# A nanobody against pyridoxal phosphate homeostasis protein

The target is pyridoxal phosphate homeostasis protein from a Hydrogenedentes bacterium: MKMTNKENIKKNLEVIKEKIENARKKSGITEQEITIVAVTKTATIEDVQIVYDLGIRHFGENRIELALEKIKNSPADTQWHMIGTIQRKKIPLILQNCKFVDSVDRVEVAETIQKRITKDNLEKIPILIQLNISGEETKHGFSLSEFEEIYEKIKKFDTLYIRGLMTIAPINANEKVLRQIFGTMRNIAEKYQLKTLSMGMSDDYEIAIEEGATEIRLGRAIFR

The starting binder is a nanobody (VHH): QVQLVESGGGLVQPGGSLRLSCAASGFIIRNYDLYWVRQAPGKGPEWLSHMMAEFGLKKYTDSVKGRFTISRDNAKNTLYLQMNSLKPDDTAVYYCVALTNSFLSEEYWGQGTQVTVSS

In silico complex, binder last:
């Protein structure tokens, strides 16, 4: 009963694929496409290559400075997402190494990205606006009440493309709470005609997909 | 059936220009991440340029930035690579590649077109 790391990761992805398909069927959303963002904070460079060989192209890192070796050694068709809390001083490094910024949680972050792209004549970047739907004392993400105002401010930055929304559900939320949070995200995205909903992680992605997620962020479910 | 067919390659002198085309059938090109990749004799593939799906954002490697331009015509379902200021080191077989953003990324490759830069 010997299972290599590659065999374990492959088995995990097969299980994830089946669960994705079942959740898509339950969603009732015609042609819902699901992108897996492989969260690599605890993954090695070898782990990145293994999931790449199995068809994964989207990767997410919480701290850009700790991801540089993985990004440098990854194939050129990998697409790296900044998914963690953004320190403004790290924005130049993020822009140099990531194709997506999924964790814009303050207007000041968006403004700094705009200024840096303009200053360095860099290519424009797609973003997700991070929302804190639960209303719990999380420290990251715009509140629901401020969304309309901040959306109009961020929309004016011409170096940023608002591709959609991101949220992180509370740890240990029950199914009813999860569906309320994810359903609220879907309603906002529909109102603003935003296509990308990045929501759902290892413990709640099936419910997130049922409620309309288009991107899920999986670390433990893939690598363990 | 999904197909990608490259054309426009050929022999060109250093400093010259070529425009490569990649005609797609069986899928809507706008829905895919699109790449140009080249492979020179005895070397591994070099992924030169990326056009991101829906938004059309463009990325280039340093070796071609400023000389090559990726573009697409969604109405013709065709991807292009305009290559200017060609150098002998640009000699390679050039491929277009389309990837989906789905869980199992579907990767479609054309057959390739030869570009030879020689005096």
């Amino acid at each position: 009963m010997k299972m290599t790391n590659k065999e374990n990761i492959k088995k995990n992805l097969e299980v994830i694929k089946e669960k994705i398909e079942n959740a898509r069927k339950k969603s009732g959303i015609t042609e819902q496409e699901i992108t897996i963002v492989a969260v690599t904070k605890t993954a090695t460079i070898e782990d990145v290559q293994i999931v790449y060989d199995l068809g994964i192209r989207h990767f997410g890192e919480n701290r850009i400075e700790l991801a540089l070796e993985k990004i440098k050694n990854s194939p050129a068709d990998t697409q790296w997402h900044m998914i963690g809390t953004i320190q403004r001083k790290k924005i130049p490094l993020i822009l140099q190494n990531c194709k997506f910024v999924d964790s814009v949680d303050r207007v000041e972050v968006a403004e700094t990205i705009q200024k840096r792209i303009t200053k360095d004549n860099l290519e424009k970047i797609p973003i997700l606006i991070q929302l804190n739907i639960s209303g719990e004392e999380t420290k990251h993400g715009f509140s629901l009440s401020e969304f309309e105002e901040i959306y109009e401010k961020i929309k004016k930055f011409d170096t940023l493309y608002i591709r959609g929304l991101m949220t992180i559900a509370p740890i240990n939320a029950n199914e009813k709470v999860l569906r309320q949070i994810f359903g609220t995200m879907r309603n906002i995205a529909e109102k603003y005609q935003l296509k990308t909903l990045s929501m759902g992680m290892s413990d709640d992605y099936e419910i997130a997909i049922e409620e309309g997620a288009t991107e899920i962020r999986l670390g433990r479910a893939i690598f363990r | 059936q999904v197909q990608l067919v490259e054309s426009g390659g050929g022999l060109v002198q250093p400093g010259g220009s070529l425009r490569l085309s990649c005609a797609a059938s069986g899928f809507i090109i706008r829905n895919y991440d699109l790449y140009w990749v080249r492979q020179a004799p005895g070397k591994g593939p070099e992924w030169l340029s990326h056009m991101m799906a829906e938004f059309g954002l463009k990325k280039y490697t340093d070796s071609v930035k400023g000389r090559f331009t990726i573009s697409r015509d969604n109405a013709k379902n065709t991807l292009y690579l305009q290559m200017n200021s060609l150098k002998p080191d640009d000699t390679a077989v050039y491929y277009c590649v389309a990837l989906t953003n789905s869980f199992l990324s579907e990767e479609y490759w054309g057959q390739g077109t030869q570009v030879t830069v020689s005096s």

Residues are numbered sequentially along each chain, without an antibody numbering scheme. Every structure and outcome here is computed, and none is measured.

The site has a hydrophobic patch at target Ile20 and Ile36, beside Lys17, where the binder's CDR3 sits. Nearby are the exposed backbone of target Gly55 and the oppositely charged Arg57 and Asp77. The binder's CDR1 reaches target Asp77 and Gln79, while CDR2 lies across target Lys99, Pro126 and Tyr161. Each design is made from the best so far, the reference, and compared with it.

## 1. Position 55

With proline in place of binder Phe55, the design ranks far lower. In the reference, this CDR2 ring packs against target Tyr161 and Arg163; the mutant has no reliable docked arrangement. Proline offers less surface and restricts the backbone, which may be more than this particular design can absorb.

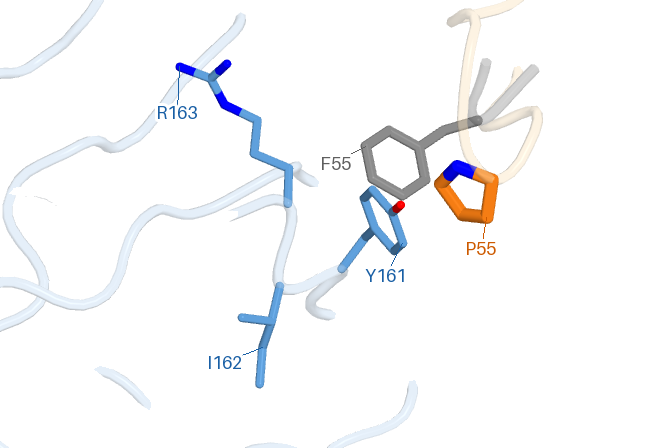
Proline in place of Phe55 near target Tyr161, Ile162 and Arg163, with the old side chain gray, the new one orange and target residues blue. Dashes in these pictures mark polar contacts in a single prediction; the text goes by what most predictions agree on, which may be fewer bonds.

## 2. Position 58

Threonine in place of binder Lys58 makes predicted binding much stronger, and this design becomes the reference. Both side chains only graze target Glu123, while in CDR3, binder Leu104 gains packing against target Ile56. These small shifts hardly explain so large a gain. Threonine favors strand conformations, so it may steady the base of CDR2.

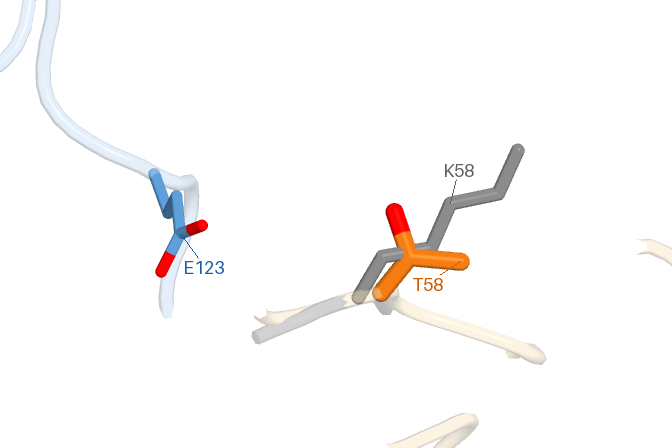
Threonine in place of Lys58, beside target Glu123.

## 3. Positions 53, 55 and 58

Glycine in place of binder Ala53, proline in place of Phe55 and lysine in place of Thr58 rank far lower together. Ala53 has no persistent target contact, but Phe55 rests on target Tyr161, Ile162 and Arg163. The mutant cannot be placed with confidence. It undoes the helpful threonine and repeats the proline of design 1, so we learn little about the glycine.

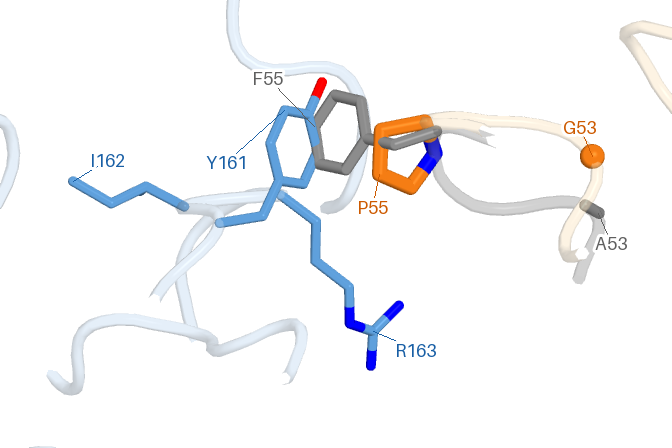
Proline at 55 and glycine at 53, with target Tyr161, Ile162 and Arg163.

## 4. Positions 55, 57 and 107

Predicted binding is much weaker with proline in place of binder Phe55, tyrosine in place of Leu57 and lysine in place of Glu107. In the reference, Leu57 packs on target Lys124, Pro126 and Tyr161, and Glu107 forms a salt bridge with target Arg57. No dependable complex emerges. Tyrosine could crowd CDR2 and lysine could repel the arginine, but neither effect is separable from the proline's.

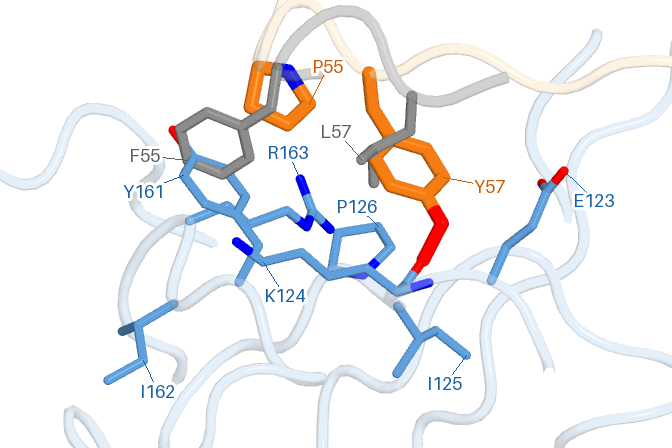
Tyrosine at 57 and proline at 55, near target Lys124, Pro126 and Tyr161.

## 5. Position 102

Glycine in place of binder Ser102 ranks higher and is carried forward. Serine brushes target Ile34, and glycine lightly touches Glu33 and Thr35 as well. Binder Leu104 now packs on target Gly55, and binder Tyr35 regains its starting hydrogen bond to the backbone of target Asp77. Glycine's flexibility probably lets CDR3 settle more closely.

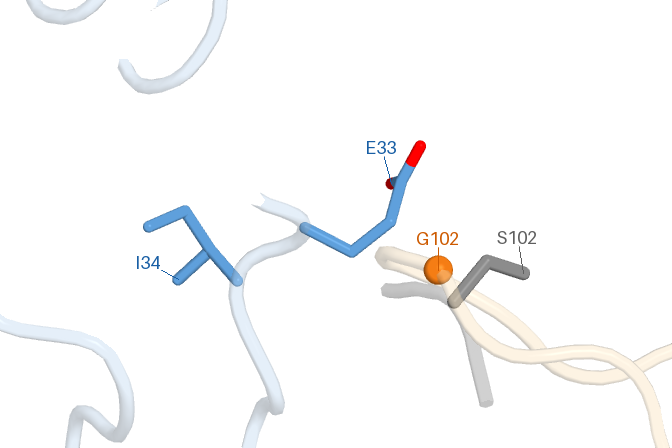
Glycine in place of Ser102, beside target Glu33 and Ile34.

## 6. Positions 34, 99 and 103

The design with methionine in place of binder Leu34, glutamate in place of Leu99 and isoleucine in place of Phe103 ranks far lower. Leu34 makes no lasting target contact in the reference, whereas Leu99 leans on target Arg57 and Phe103 on target Lys17 and Ile20. The mutant's placement is uncertain, and this comparison cannot single out a cause.

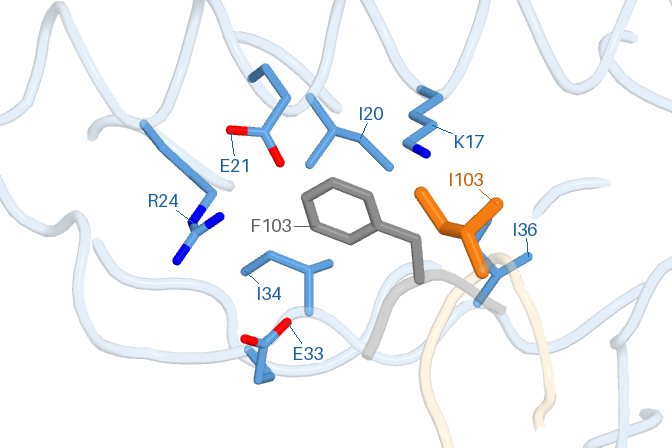
Isoleucine at 103, overlaid on the reference pose near target Lys17, Ile20 and Ile36.

## 7. Positions 58, 59 and 103

Serine in place of binder Thr58, arginine in place of Lys59 and aspartate in place of Phe103 greatly weaken predicted binding. Lys59 had packed on target Glu123 and hydrogen-bonded to the backbone of target Lys124. No convincing pose remains. The two CDR2 mutations are conservative, so I suspect the aspartate, which puts a charge where a ring covered target Ile20.

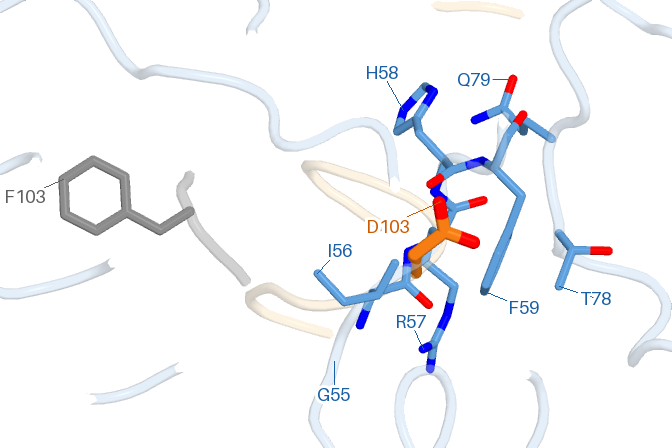
Aspartate at 103, overlaid on the reference pose, with target Gly55, Ile56 and Arg57.

## 8. Positions 35, 54 and 59

With valine in place of binder Tyr35, threonine in place of Glu54 and aspartate in place of Lys59, the design ranks much lower. The reference uses Tyr35 to hold target Asp77, and Glu54 to pack on target Phe100 and Pro126 and pair with Arg163. The mutant docks unreliably. Valine cannot supply tyrosine's hydrogen bond, and aspartate could repel target Glu123, so several losses may add up.

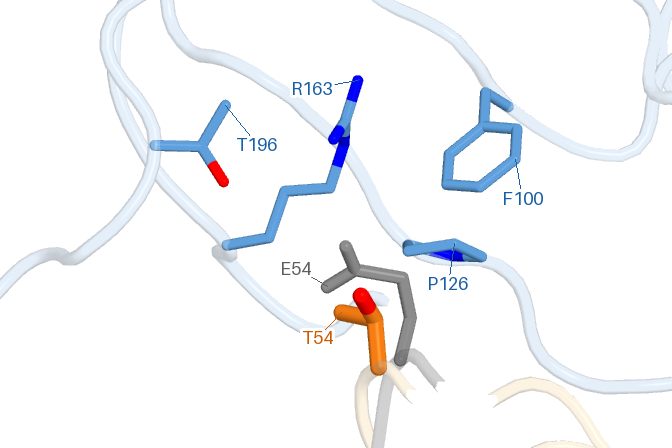
Threonine at 54, overlaid on the reference pose near target Phe100, Pro126 and Arg163.

## 9. Positions 50, 55 and 105

Predicted binding is far weaker for serine in place of binder His50, valine in place of Phe55 and asparagine in place of Ser105. His50 had packed on target Gln79 and Lys99, hydrogen-bonding to the latter, and Ser105 had paired backbone to backbone with target Gly55. The new complex is poorly defined. Shrinking two CDR2 side chains may remove too much packing, though the asparagine could also contribute.

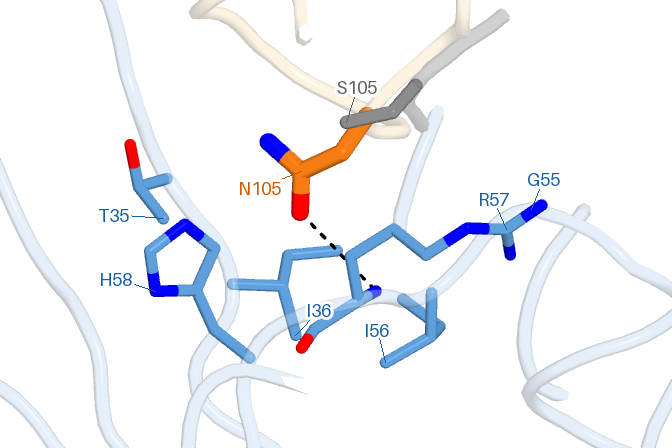
Asparagine in place of Ser105, near target Gly55, Ile56 and Arg57.

## 10. Position 103

Isoleucine in place of binder Phe103 leaves the ranking about level, and the reference stays. Isoleucine keeps the packing on target Lys17 and Ile20 and adds Glu21 and Ile36, while binder Met52 loses its packing on target Lys99. The patch apparently accepts a branched hydrocarbon as readily as a ring.

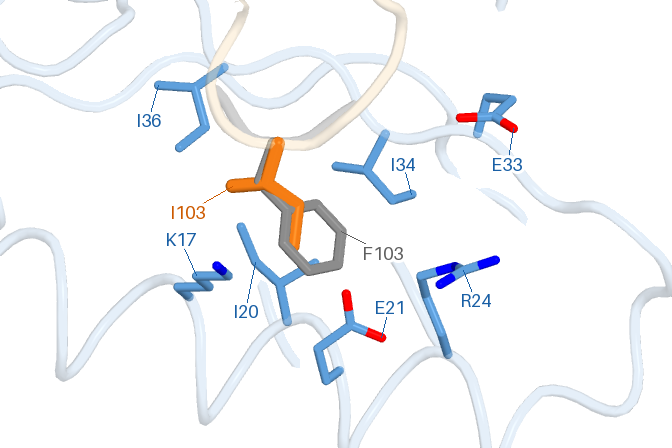
Isoleucine in place of Phe103, among target Lys17, Ile20, Glu21 and Ile36.

## 11. Position 99

On its own, glutamate in place of binder Leu99 ranks far lower. Leucine's packing on target Arg57 gives way to a complex that cannot be confidently modelled. Glutamate could pair with that arginine, but target Asp77 and binder Glu107 are also acidic and near it, so this reference may be unable to take another negative charge. This mutation could suffice to explain design 6.

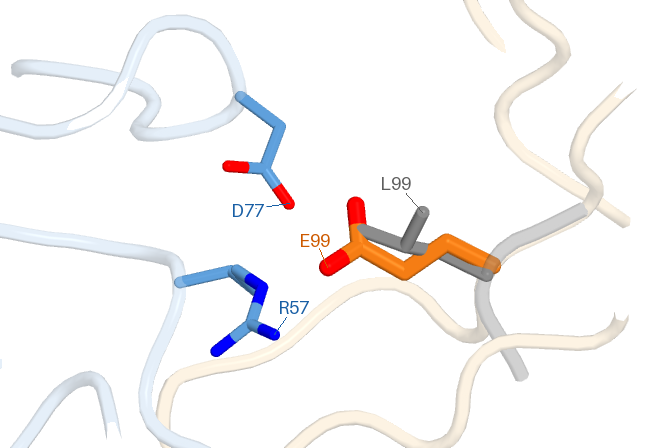
Glutamate at 99, overlaid on the reference pose beside target Arg57 and Asp77.

## 12. Positions 55, 103 and 107

Proline in place of binder Phe55, isoleucine in place of Phe103 and glutamine in place of Glu107 strengthen predicted binding, giving a new reference. Proline keeps only the contact with target Tyr161, and isoleucine packs on target Lys17, Ile20 and Ile36. Glutamine gives up the salt bridge to target Arg57 but keeps a hydrogen bond to target Tyr52, and it hydrogen-bonds to Asp77 where glutamate faced a like charge.

Elsewhere, binder Glu54 leaves target Phe100 and Pro126 and pairs with Lys195. Binder Leu99 gains packing on target Asp77, while binder Tyr35 loses its hydrogen bond there. Relief of repulsion is a plausible benefit, but glutamine is not tested alone. The effect of Pro55 evidently depends on the surrounding sequence.

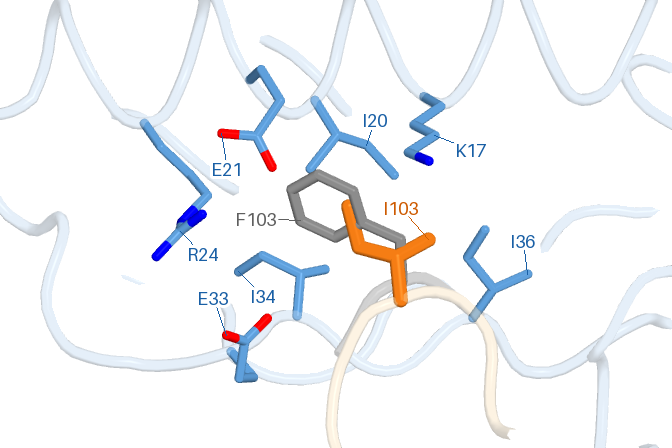
Isoleucine in place of Phe103, with target Lys17, Ile20 and Ile36.

## 13. Position 54

Predicted binding is essentially unchanged with glycine in place of binder Glu54, and the mutation is not kept. The salt bridge to target Lys195 disappears, while binder Leu57 gains packing on target Tyr161. Either the bridge is worth little or the new packing offsets its loss.

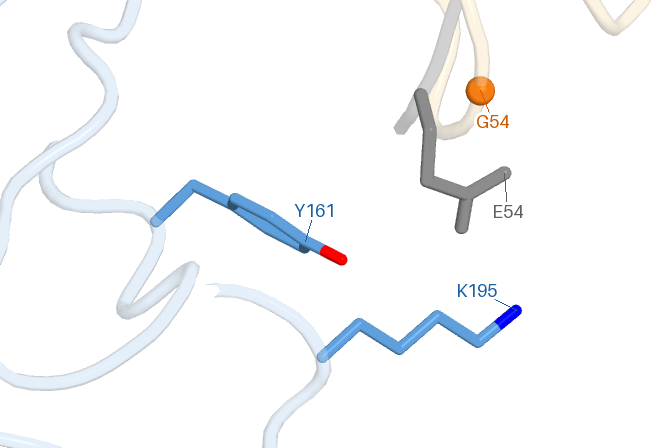
Glycine in place of Glu54, near target Tyr161 and Lys195.

## 14. Positions 99, 101 and 106

Glutamate in place of binder Leu99, glycine in place of Asn101 and lysine in place of Glu106 rank higher, and all three pass into the reference. Glutamate keeps leucine's packing on target Arg57 and Asp77 and adds a salt bridge to the arginine, despite the nearby acid. Positions 101 and 106 have no steady target contact before or after. Binder Ile103 gains a backbone hydrogen bond with target Ile34, and binder Gln107 loses its bond to target Tyr52.

Compared with design 11, CDR3 has shed the acids at 106 and 107, which may make room for one at 99. Gly101 may also ease the backbone pairing, but the individual contributions are unresolved.

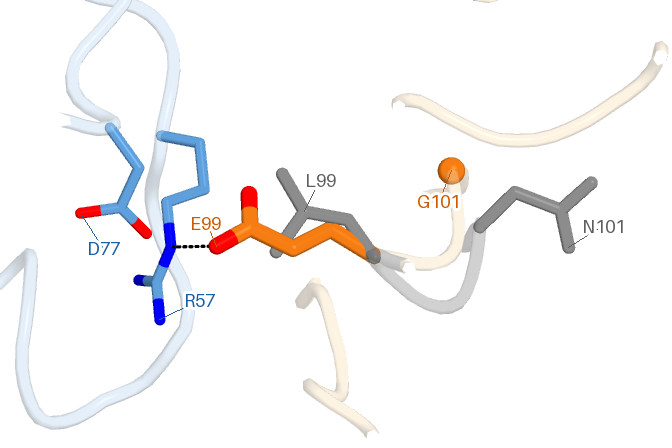
Glutamate at 99 and glycine at 101, with target Arg57 and Asp77.

## 15. Position 103

With valine in place of binder Ile103, the design ranks about the same, so isoleucine stays. Valine no longer packs on target Lys17 or Glu21 but keeps Ile20, Ile36 and the backbone bond to Ile34. Binder Tyr60 also gains packing on target Glu123. The hydrophobic center of the patch seems to matter more than its charged rim.

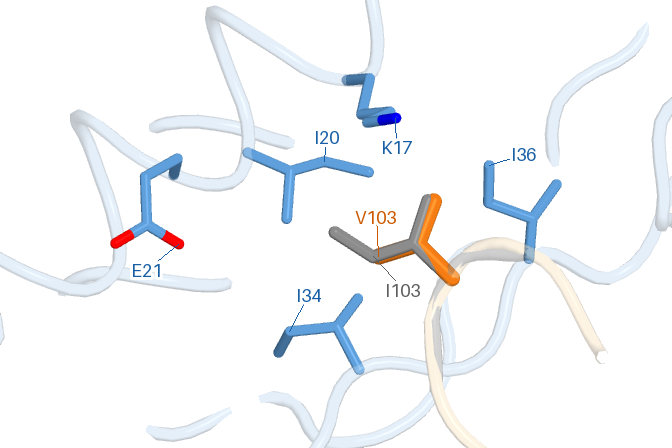
Valine in place of Ile103, near target Ile20, Ile34 and Ile36.

## 16. Positions 103, 105 and 107

Tyrosine in place of binder Ile103, proline in place of Ser105 and arginine in place of Gln107 make predicted binding much weaker. Tyrosine retains the old contacts and adds a hydrogen bond to target Glu21. Proline, which has no amide hydrogen, loses the backbone bond to target Gly55. Arginine forms a salt bridge with target Asp77 but sits close to the like-charged Arg57.

Binder Asp33 also loses its bond to target Gln79, and binder Tyr35 and Trp47 lose packing on target Asp77 and Ala76, respectively. The new polar contacts apparently cannot make up for this wider loosening.

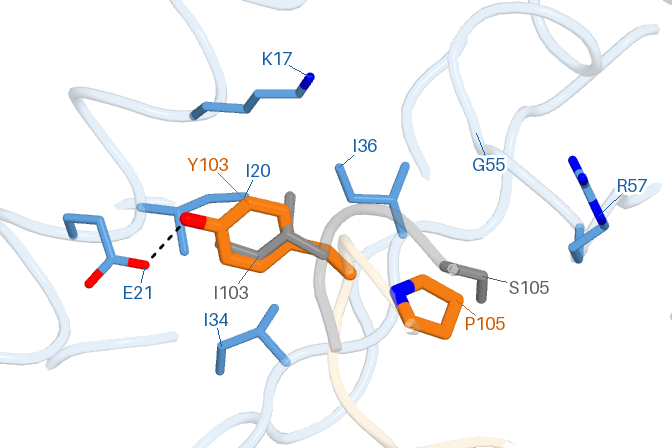
Tyrosine at 103 and proline at 105, with target Ile20, Glu21, Ile36 and Gly55.

## 17. Positions 33, 103 and 105

The combination of leucine in place of binder Asp33, aspartate in place of Ile103 and threonine in place of Ser105 ranks far lower. No trustworthy pose is found. Leucine cannot reproduce Asp33's hydrogen bond to target Gln79, aspartate is a poor match for the hydrophobic patch, and threonine might disturb the pairing with target Gly55. Any of these could contribute.

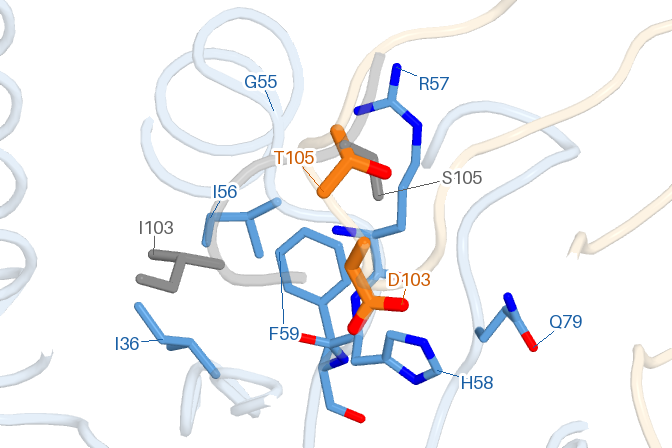
Aspartate at 103 and threonine at 105, overlaid on the reference pose near target Ile36, Gly55 and Arg57.

## The resulting design

Design 14 is the best overall, ranking far above the start with a confidently predicted interface. It carries Pro55 and Thr58 in CDR2, and Glu99, Gly101, Gly102, Ile103, Lys106 and Gln107 in CDR3.

Its sequence is: QVQLVESGGGLVQPGGSLRLSCAASGFIIRNYDLYWVRQAPGKGPEWLSHMMAEPGLTKYTDSVKGRFTISRDNAKNTLYLQMNSLKPDDTAVYYCVAETGGILSKQYWGQGTQVTVSS

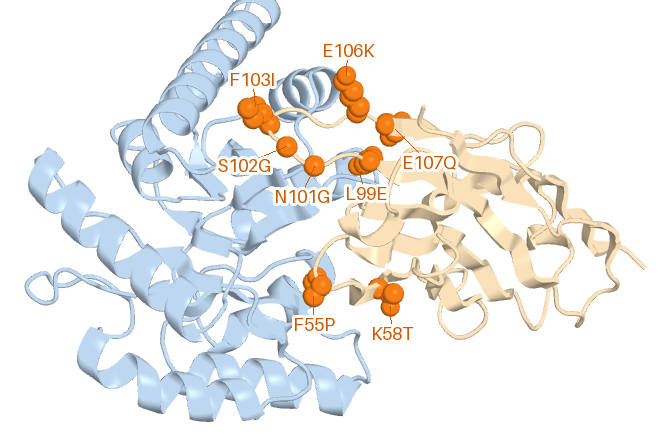
The final complex, with the target pale blue, the binder pale orange and side chains that differ from the start as orange spheres.

## What this target wants

The predictions favor a hydrophobic side chain at binder position 103, over target Ile20 and Ile36, where isoleucine performs much like phenylalanine or valine. They favor glycine at 102, and a CDR3 backbone that pairs with target Ile34 through position 103 and with Gly55 through Ser105, with Leu104 packing alongside. At target Arg57 and Asp77, the best arrangement is an acid at binder 99 and a neutral amide at 107, accompanied by Gly101 and Lys106.

Outside CDR3, the favored design keeps the binder's polar Asp33, Tyr35 and His50 against target Gln79, Asp77 and Lys99, respectively, with Trp47 on target Ala76. Hydrophobic binder Met52 and Leu57 cover target Pro126, and binder Lys59 lies against target Glu123. None of these is mutated alone, so their individual importance is inferred. Threonine is strongly preferred to lysine at 58, while the salt bridge from 54 appears dispensable.

The predictions argue against aspartate at 103, proline at 105 and a positive charge at 107, although each is tried only alongside other mutations. They also warn against introducing Pro55 or Glu99 without regard to the rest of the binder, since each ranks far lower alone and is favored only in combination.